# Side-chain substitutions in a minibinder against a Methanobacterium adaptin-like domain

A binder for this site had to cover nonpolar side chains on neighbouring helices while accommodating the acidic and basic groups among them. The target was a clathrin/coatomer adaptor adaptin-like N-terminal domain-containing protein from Methanobacterium, possibly a single domain of it.

Target sequence: METYSSTPIDQMKLDKDLNGLVKVLQQSDEFLKKEAVRAMGQVGTPACIKYLEKALKDEYPSVRAVALQSIGTLGSHDENTIPEDRIKENIVNLLHDKNWTVRYAAVESLSLLYGEESLDDITPFLLDENPHVKEAVFQAMDNFRKEK

Starting 79-residue minibinder: MSKLERLKEFLKKISPEETLMILINIGYAHGIPEEVVEEAKKHKDDPEKLKELVKKYLDNFPEPYREMVKEILEEIEKQ

Folding the sequences together gives this model.
């Protein structure tokens, strides 16, 4: 059984060692990239955002999806974390990703970051071929309704 | 191009039935009863019934959506 060690990543997270996490993201396989990106979201500082944004363009769909999840969670808790225009454009582009888990994460991330302002961007995905993506849009709409 | 303009562009590329269903779901997000969405699903292939539902609940759409919905309804009626 091949052993994937995330112990250095766990320590980097505890130490808030962003430089270490960035090196993992730049030099490692899919699993370690995902763990580094997840750790950046959990560190939760504004400095992580630019590297999470870079991870949105990763070759692995799973890394792009975790980056979306991390940005959504981080930005929803810190009002000054996300530059609105550039990051939003990148996330909106990922609504069109070939992989449904990325599209799903994009819907969730936009709804968390922008609330009702995301409605115009996500509404077309009520017609998404994947039922999970459609459900994510319905869930966002239900949340917007309840918050009114 | 604004977000609303992008949505309008998308709505021009799909069928009237799909457009009307999307409008009903936008209305749901803004307070239209869930029962209206369920009724619309029963008539997903009936654009006249779907138009009727959108018109009935037009006042539930806040601006800028209400104006967009009016414009779309007028466009569909020309067909």
């Amino acid at each position: 059984m091949e052993t994937y060690s995330s112990t250095p990543i766990d320590q980097m997270k505890l130490d808030k060692d962003l430089n270490g996490l960035v090196k993992v993201l730049q030099q490692s396989d899919e699993f370690l990239k995902k763990e580094a990106v997840r750790a950046m979201g959990q560190v939760g500082t504004p400095a992580c955002i630019k590297y999470l944004e870079k991870a949105l363009k990763d070759e692995y769909p799973s890394v792009r999806a975790v980056a979306l999840q991390s940005i959504g969670t981080l930005g929803s808790h810190d009002e000054n974390t996300i530059p609105e225009d550039r990051i939003k454009e990148n996330i909106v582009n990922l609504l069109h990703d070939k992989n449904w888990t990325v599209r799903y994460a994009a819907v969730e991330s936009l709804s968390l970051l922008y609330g009702e302002e995301s409605l115009d961007d996500i509404t077309p995905f009520l017609l998404d071929e994947n039922p999970h993506v459609k459900e994510a849009v319905f869930q966002a709409m239900d949340n917007f309704r309840k918050e009114k | 191009m604004s977000k609303l303009e992008r949505l309008k562009e998308f709505l021009k590329k799909i069928s009237p039935e799909e457009t009307l269903m999307i409008l009903i779901n936008i209305g749901y997000a803004h307070g239209i009863p869930e029962e209206v969405v369920e009724e619309a699903k029963k008539h997903k292939d009936d654009p006249e019934k779907l138009k009727e539902l959108v018109k009935k609940y037009l006042d539930n759409f806040p601006e800028p959506y209400r104006e967009m919905v009016k414009e779309i309804l007028e466009e569909i009626e020309k067909q």

All structures and binding outcomes here were computed, with no affinity measurements behind them. Each step was compared with the parent sequence, meaning the best design up to that point. Substitutions always refer to the binder.

## Step 1: I14P/A29M/Y65V

I14P/A29M/Y65V was predicted to impair binding. In the parent sequence, loop residue Ile14 touched target Leu127, Ala29 in helix 2 lay against target Leu119 and Met141, and Tyr65 in helix 5 packed against target Leu119 and Asp120, hydrogen-bonding to the latter. The variant had no reliable pose, and no single substitution could be blamed.

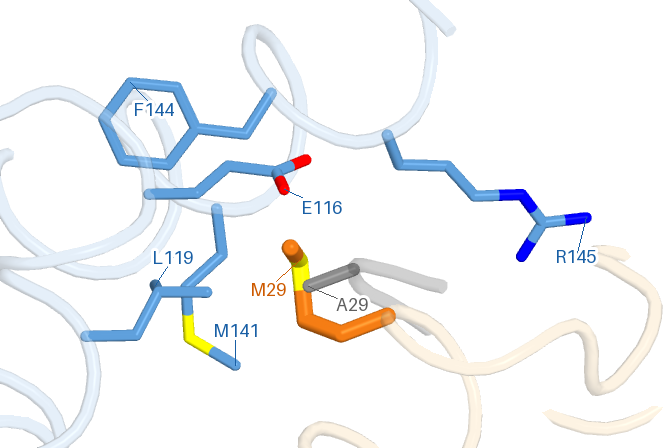
A29M beside target Leu119, Met141 and Arg145, with the old side chain gray, the new one orange and target residues blue. These views use one predicted model apiece and draw its polar contacts as dashes; the text counts only contacts that most of the models share.

## Step 2: K3A/L7F/I14L

K3A/L7F/I14L was expected to reduce affinity. In helix 1, Lys3 had hydrogen-bonded to the backbone of target Glu117, and Leu7 had rested on target Asp120 and Pro124. Alanine removed that donor, phenylalanine added bulk and leucine shifted the branching at position 14, but their effects could not be separated and the pose was uncertain.

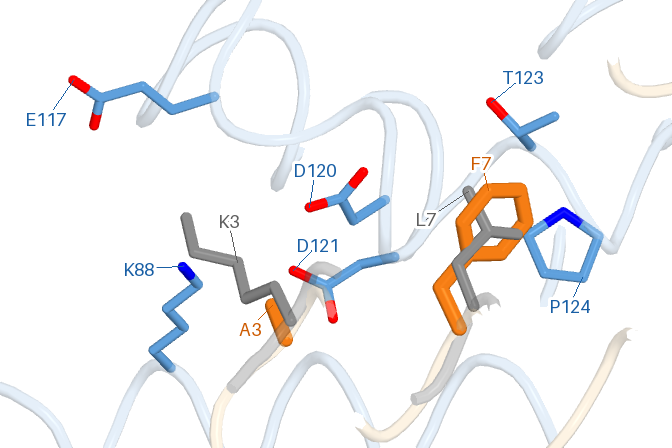
L7F and K3A near target Lys88, Glu117, Asp120 and Pro124.

## Step 3: I14M

On its own, I14M was predicted to impair binding. No dependable complex emerged, suggesting that flexible methionine was a poor replacement for compact, branched isoleucine against target Leu127.

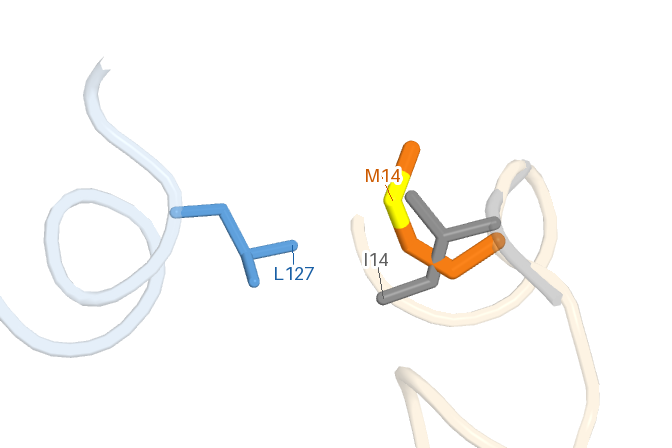
I14M beside target Leu127, with the variant overlaid on the parent's pose.

## Step 4: F10L

Lower affinity was expected for F10L. Phe10 in helix 1 had covered target Pro124 and Leu127, whereas the leucine variant could not be placed with confidence. A broad aromatic face probably suited this patch better than a smaller aliphatic group.

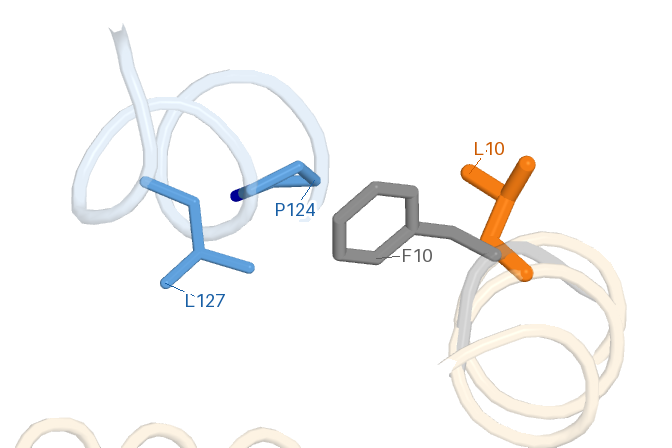
F10L near target Pro124 and Leu127, superimposed on the parent's pose.

## Step 5: Y65R

Y65R was predicted to improve binding. Arginine kept the packing against target Leu119 and replaced tyrosine's hydrogen bond to target Asp120 with a salt bridge. Its aliphatic stem and charged tip seemed well matched to a leucine beside a carboxylate. Arg65 entered the parent sequence.

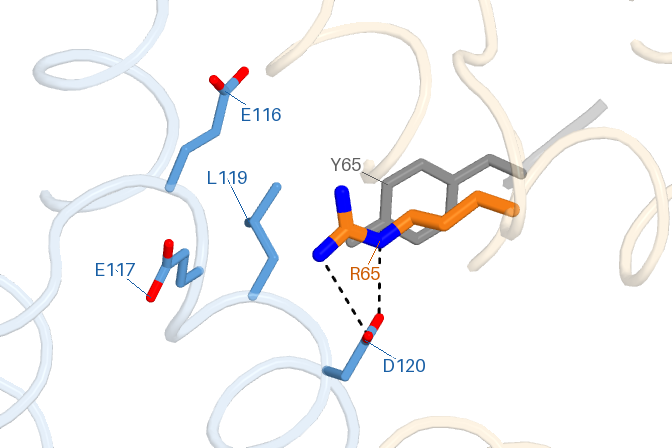
Y65R with target Glu116, Glu117, Leu119 and Asp120.

## Step 6: I14R

I14R was expected to reduce affinity. Arginine still touched target Leu127, and binder Leu7 gained contact with target Thr123, so lost contacts did not explain the result. The new charge found no partner, and isoleucine's shape may again have fitted better.

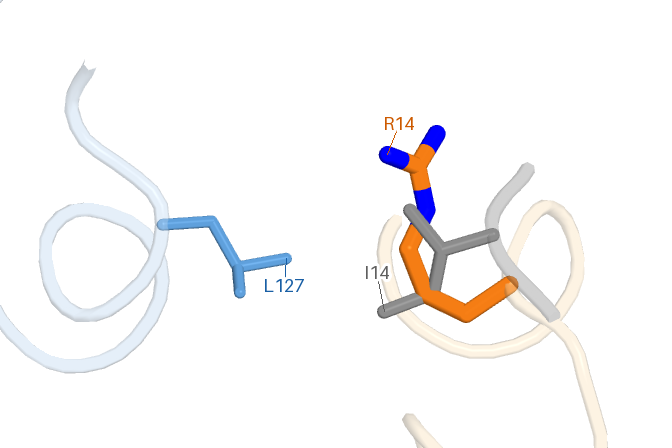
I14R next to target Leu127.

## Step 7: K3R

K3R was predicted to improve binding greatly. Lys3 had lain against target Asp120 and Asp121 and bonded to the Glu117 backbone, close to the like charge of target Lys88. Arg3 instead formed salt bridges with target Glu89 and Asp121, still packing on the latter, while contact with Asp120 passed from binder Leu7 to Leu4. The broad guanidinium group probably engaged the carboxylates more readily than lysine's amine. The parent sequence now carried K3R/Y65R.

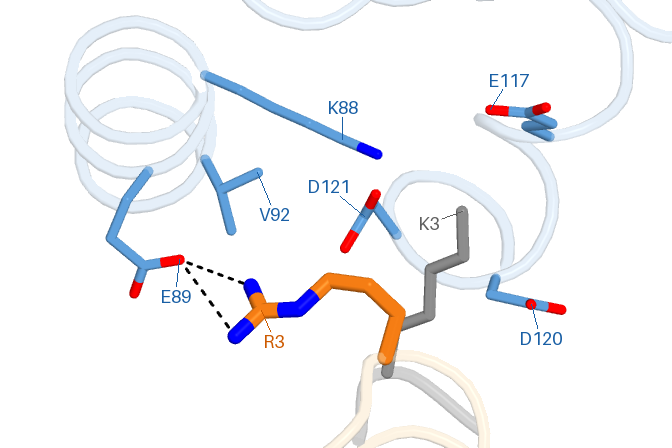
K3R among target Lys88, Glu89, Glu117, Asp120 and Asp121.

## Step 8: I32F

I32F was predicted to impair binding. This loop position hydrogen-bonded to target Arg145 through its backbone both before and after, and the ring added no contact. Binder Arg3 now brushed target Lys88, but the cause of the decline remained unclear.

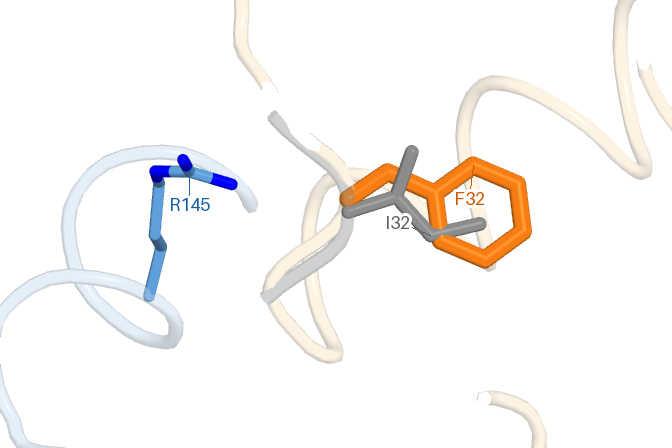
I32F beside target Arg145.

## Step 9: R65I

A large reduction in affinity was expected for R65I. In the parent sequence, Arg65 paired with target Asp120, packed against Leu119 and also hydrogen-bonded to the Glu116 backbone. Isoleucine could supply neither polar interaction, which plausibly explained why no reliable pose was found.

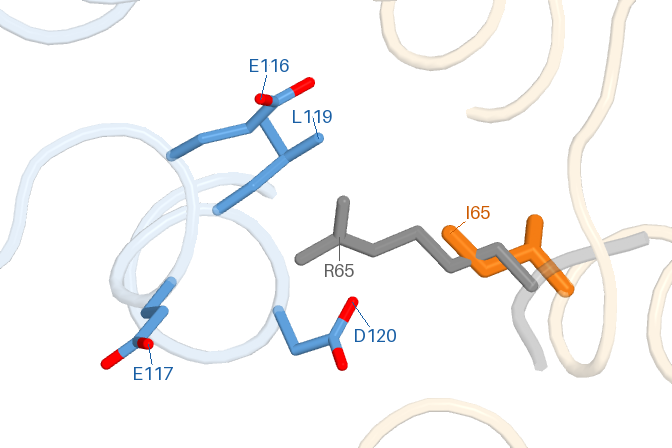
R65I near target Glu116, Leu119 and Asp120.

## Step 10: P16I/Y28E/Q79E

P16I/Y28E/Q79E was predicted to impair binding severely, and its placement was uncertain. Pro16 in helix 2 and terminal Gln79 had made no persistent target contact. Tyr28 in helix 2 had packed against target Asp142 and Arg145, bonding to Asp142 by its side chain and to Arg145 by its backbone. Losing the ring and putting an acid near Asp142 was a plausible cause, though not an isolated one.

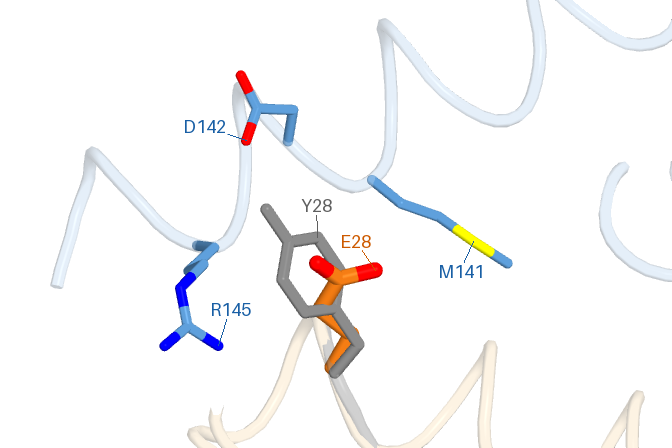
Y28E near target Met141, Asp142 and Arg145, overlaid on the parent's pose.

## Step 11: E17P

E17P was expected to leave affinity essentially unchanged. Neither residue held a lasting target contact, and proline is often tolerated near the start of a helix, as here in helix 2. Binder Gly31 gained a backbone hydrogen bond to target Arg145, but the parent sequence was kept.

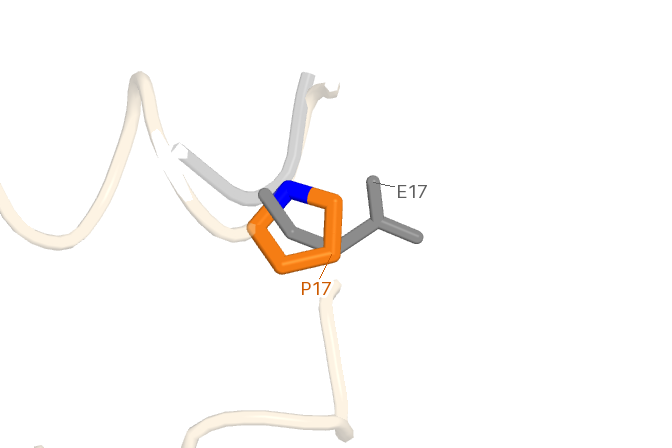
E17P, with no target residue close enough to be drawn.

## Step 12: A29L

A29L was expected to reduce affinity sharply. Leucine kept alanine's contact with target Leu119 and reached Glu116, Phe144 and Arg145, but lost Met141. Binder Arg65 lost its bond to the Glu116 backbone, and helix 1 touched the target through Leu7 in place of Leu4 at Asp120. Leucine may have been too long to settle against Met141, despite touching more residues.

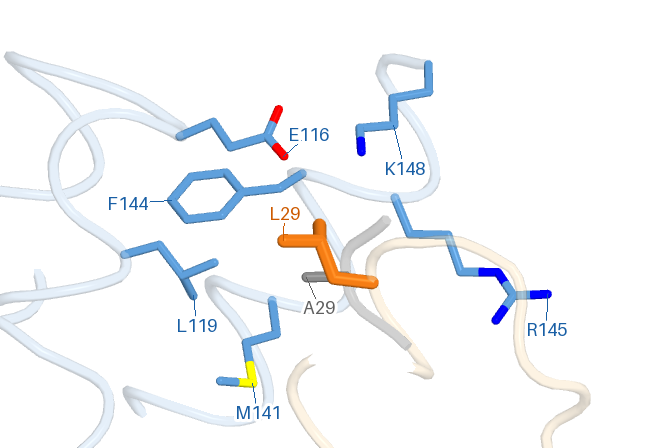
A29L among target Glu116, Leu119, Met141, Phe144 and Arg145.

## Step 13: I14R/Y28E/G31A

I14R/Y28E/G31A was predicted to impair binding heavily and gave no trustworthy pose. It combined I14R, already unfavorable alone, with removal of the Tyr28 ring and a methyl group on loop residue Gly31, which had only grazed target Arg145. The share of each was unresolved.

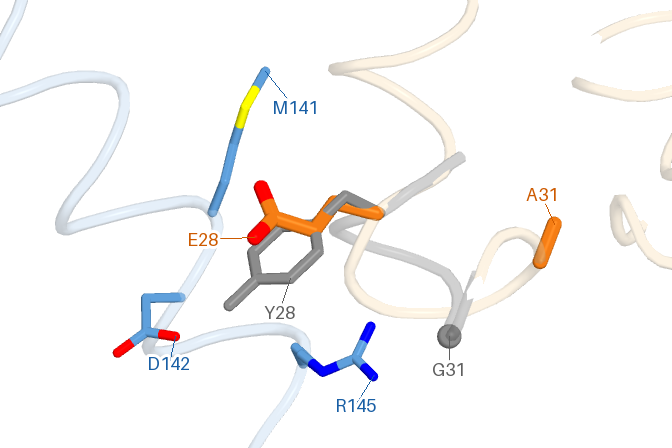
Y28E and G31A near target Met141, Asp142 and Arg145, superimposed on the parent's pose.

## Step 14: Y28Q

Much lower affinity was expected for Y28Q. Glutamine only skimmed target Phe138, Asp142 and Arg145, without tyrosine's packing or hydrogen bonds, and binder Ile32 lost its backbone bond to Arg145. New contacts from binder Leu7 and Ala29 did not compensate. A polar side chain apparently could not stand in for the ring.

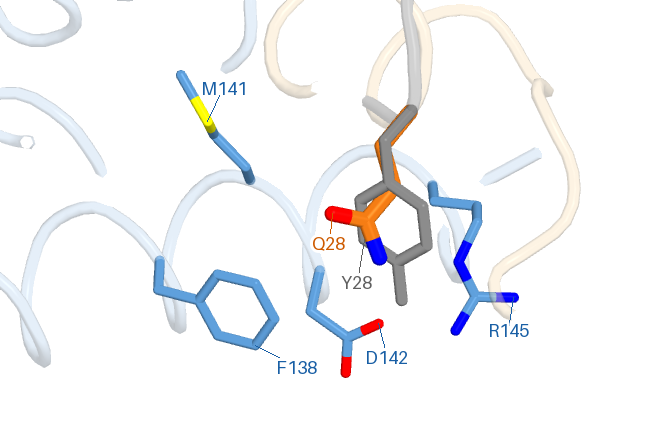
Y28Q with target Phe138, Met141, Asp142 and Arg145.

## Step 15: R3M/F10Q/H30Y

R3M/F10Q/H30Y was predicted to impair binding substantially. It removed the charge that paired with target Glu89 and Asp121, the ring over Pro124 and Leu127, and the helix 2 histidine that hydrogen-bonded to Glu116. With the pose undetermined, any of these losses could have contributed.

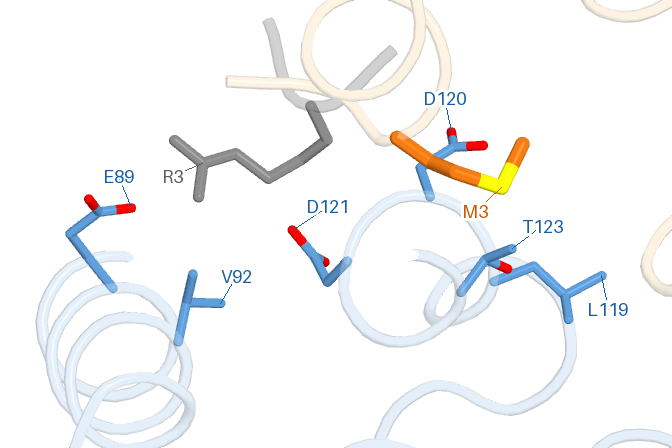
R3M near target Glu89, Asp120 and Asp121, overlaid on the parent's pose.

## Step 16: E18H

E18H was expected to reduce affinity. Both side chains lay against target Leu127 from helix 2. Binder Arg3 and Arg65 even gained salt bridges, to target Glu117 and Glu116 respectively, while Arg3 also touched Lys88. The contacts offered no clear explanation.

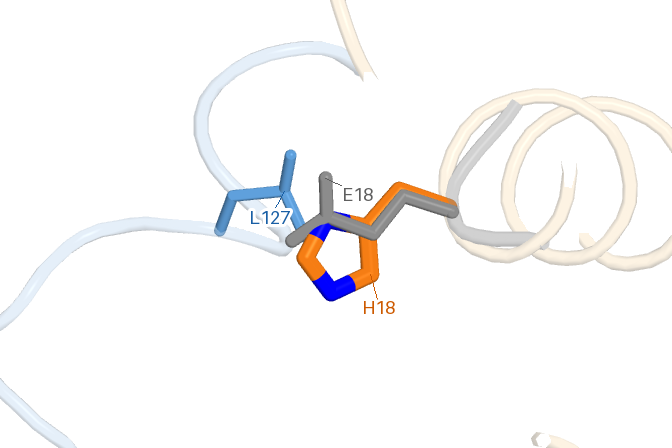
E18H beside target Leu127.

## Step 17: L7I/H30Q/I32Y

For L7I/H30Q/I32Y, binding was predicted to be markedly impaired. Ile7 added target Asp120 and Thr123 to its Pro124 contact, Gln30 kept the hydrogen bond to Glu116 while packing on Leu119, and Tyr32 kept the backbone bond to Arg145. Binder Arg6 gained a salt bridge to target Asp121, but Tyr28 lost its packing on Asp142, Leu4 left Asp120 and Arg65 lost its bond to the Glu116 backbone. These shifts did not single out a cause.

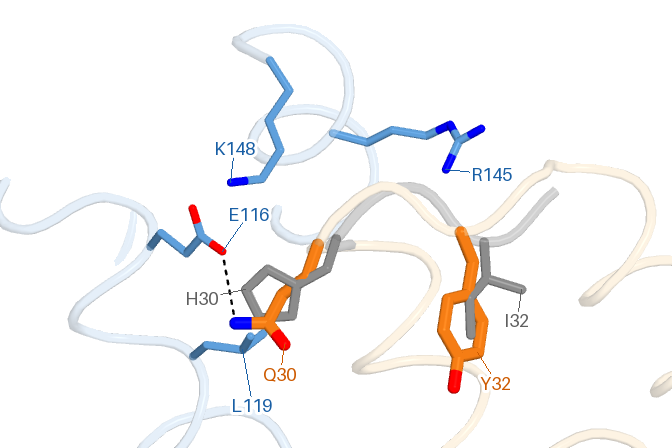
H30Q and I32Y near target Glu116, Leu119, Arg145 and Lys148.

## Step 18: F10Q/I22M/R65V

F10Q/I22M/R65V was expected to reduce affinity greatly, with no convincing pose. Ile22 in helix 2 had packed against target Thr123 and Leu127. Losing the Phe10 ring and the Arg65 charge echoed earlier setbacks, so little could be concluded about Met22 itself.

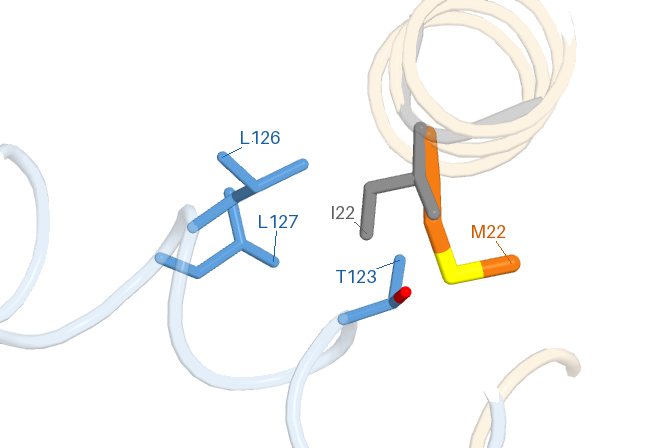
I22M near target Thr123, Leu126 and Leu127, superimposed on the parent's pose.

## Step 19: N25L/Y28W/A29V

N25L/Y28W/A29V, all in helix 2, was predicted to improve binding. Asn25 had packed against target Leu126 and Met141, whereas Leu25 only lightly touched these and Phe138. Trp28 gave up tyrosine's hydrogen bonds but extended its packing from target Asp142 and Arg145 to Phe138 and Met141. Val29 retained both Leu119 and Met141, unlike leucine earlier.

Binder Leu7 gained target Asp120 and Thr123, while Leu4 left Asp120, Ile32 lost its bond to Arg145 and Arg65 lost its bond to the Glu116 backbone. Wider nonpolar coverage may have outweighed these losses, although no substitution could be credited alone. All three were retained.

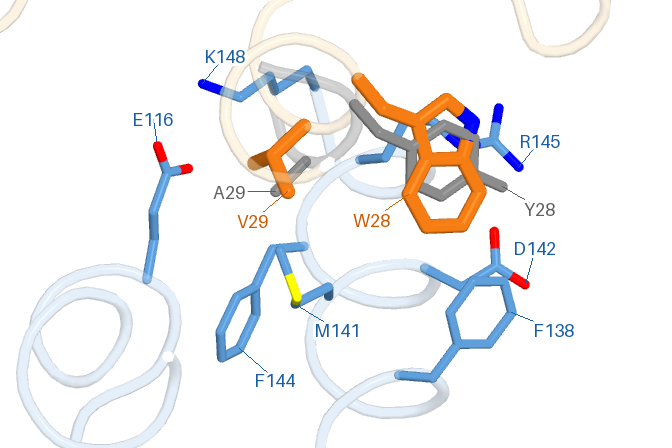
A29V and Y28W with target Phe138, Met141, Asp142, Phe144 and Arg145.

## The resulting design

The best design carried K3R/N25L/Y28W/A29V/Y65R. It had a confidently modelled interface and was predicted to bind far better than the starting sequence.

Final sequence: MSRLERLKEFLKKISPEETLMILILIGWVHGIPEEVVEEAKKHKDDPEKLKELVKKYLDNFPEPRREMVKEILEEIEKQ

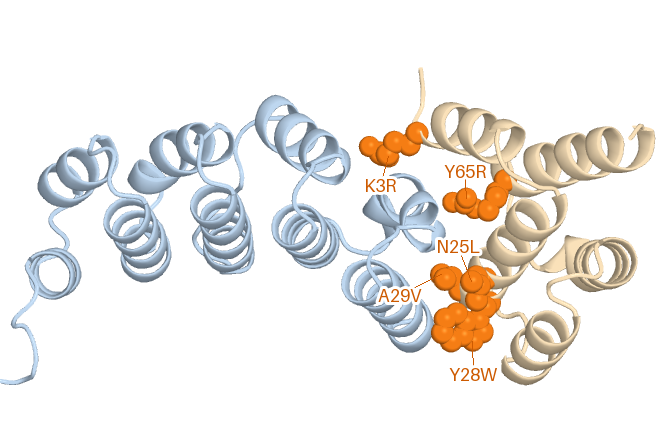
The whole final complex, with the target pale blue, the binder pale orange and side chains that differ from the start as orange spheres.

## What the target wanted from a binder

The predictions favored arginine at binder positions 3 and 65, which in the final model formed salt bridges with target Asp121 and Asp120 respectively. Arg3 was favored even though it ended up near target Lys88.

They also favored nonpolar cover along target Thr123, Pro124, Leu126 and Leu127, provided by binder Leu7, Phe10, Ile14, Ile22 and Ile26, with Glu18 also resting on Leu127. Position 28 called for a large aromatic ring, with tryptophan spanning target Phe138, Met141, Asp142 and Arg145. Position 29 suited a small side chain, alanine or valine, against target Leu119 and Met141.

The predictions argued against removing the ring at 10 or 28, replacing isoleucine at 14, or placing leucine at 29, a short hydrophobic residue at 65, histidine at 18 or phenylalanine at 32. Additional contacts alone were no guarantee of better predicted binding.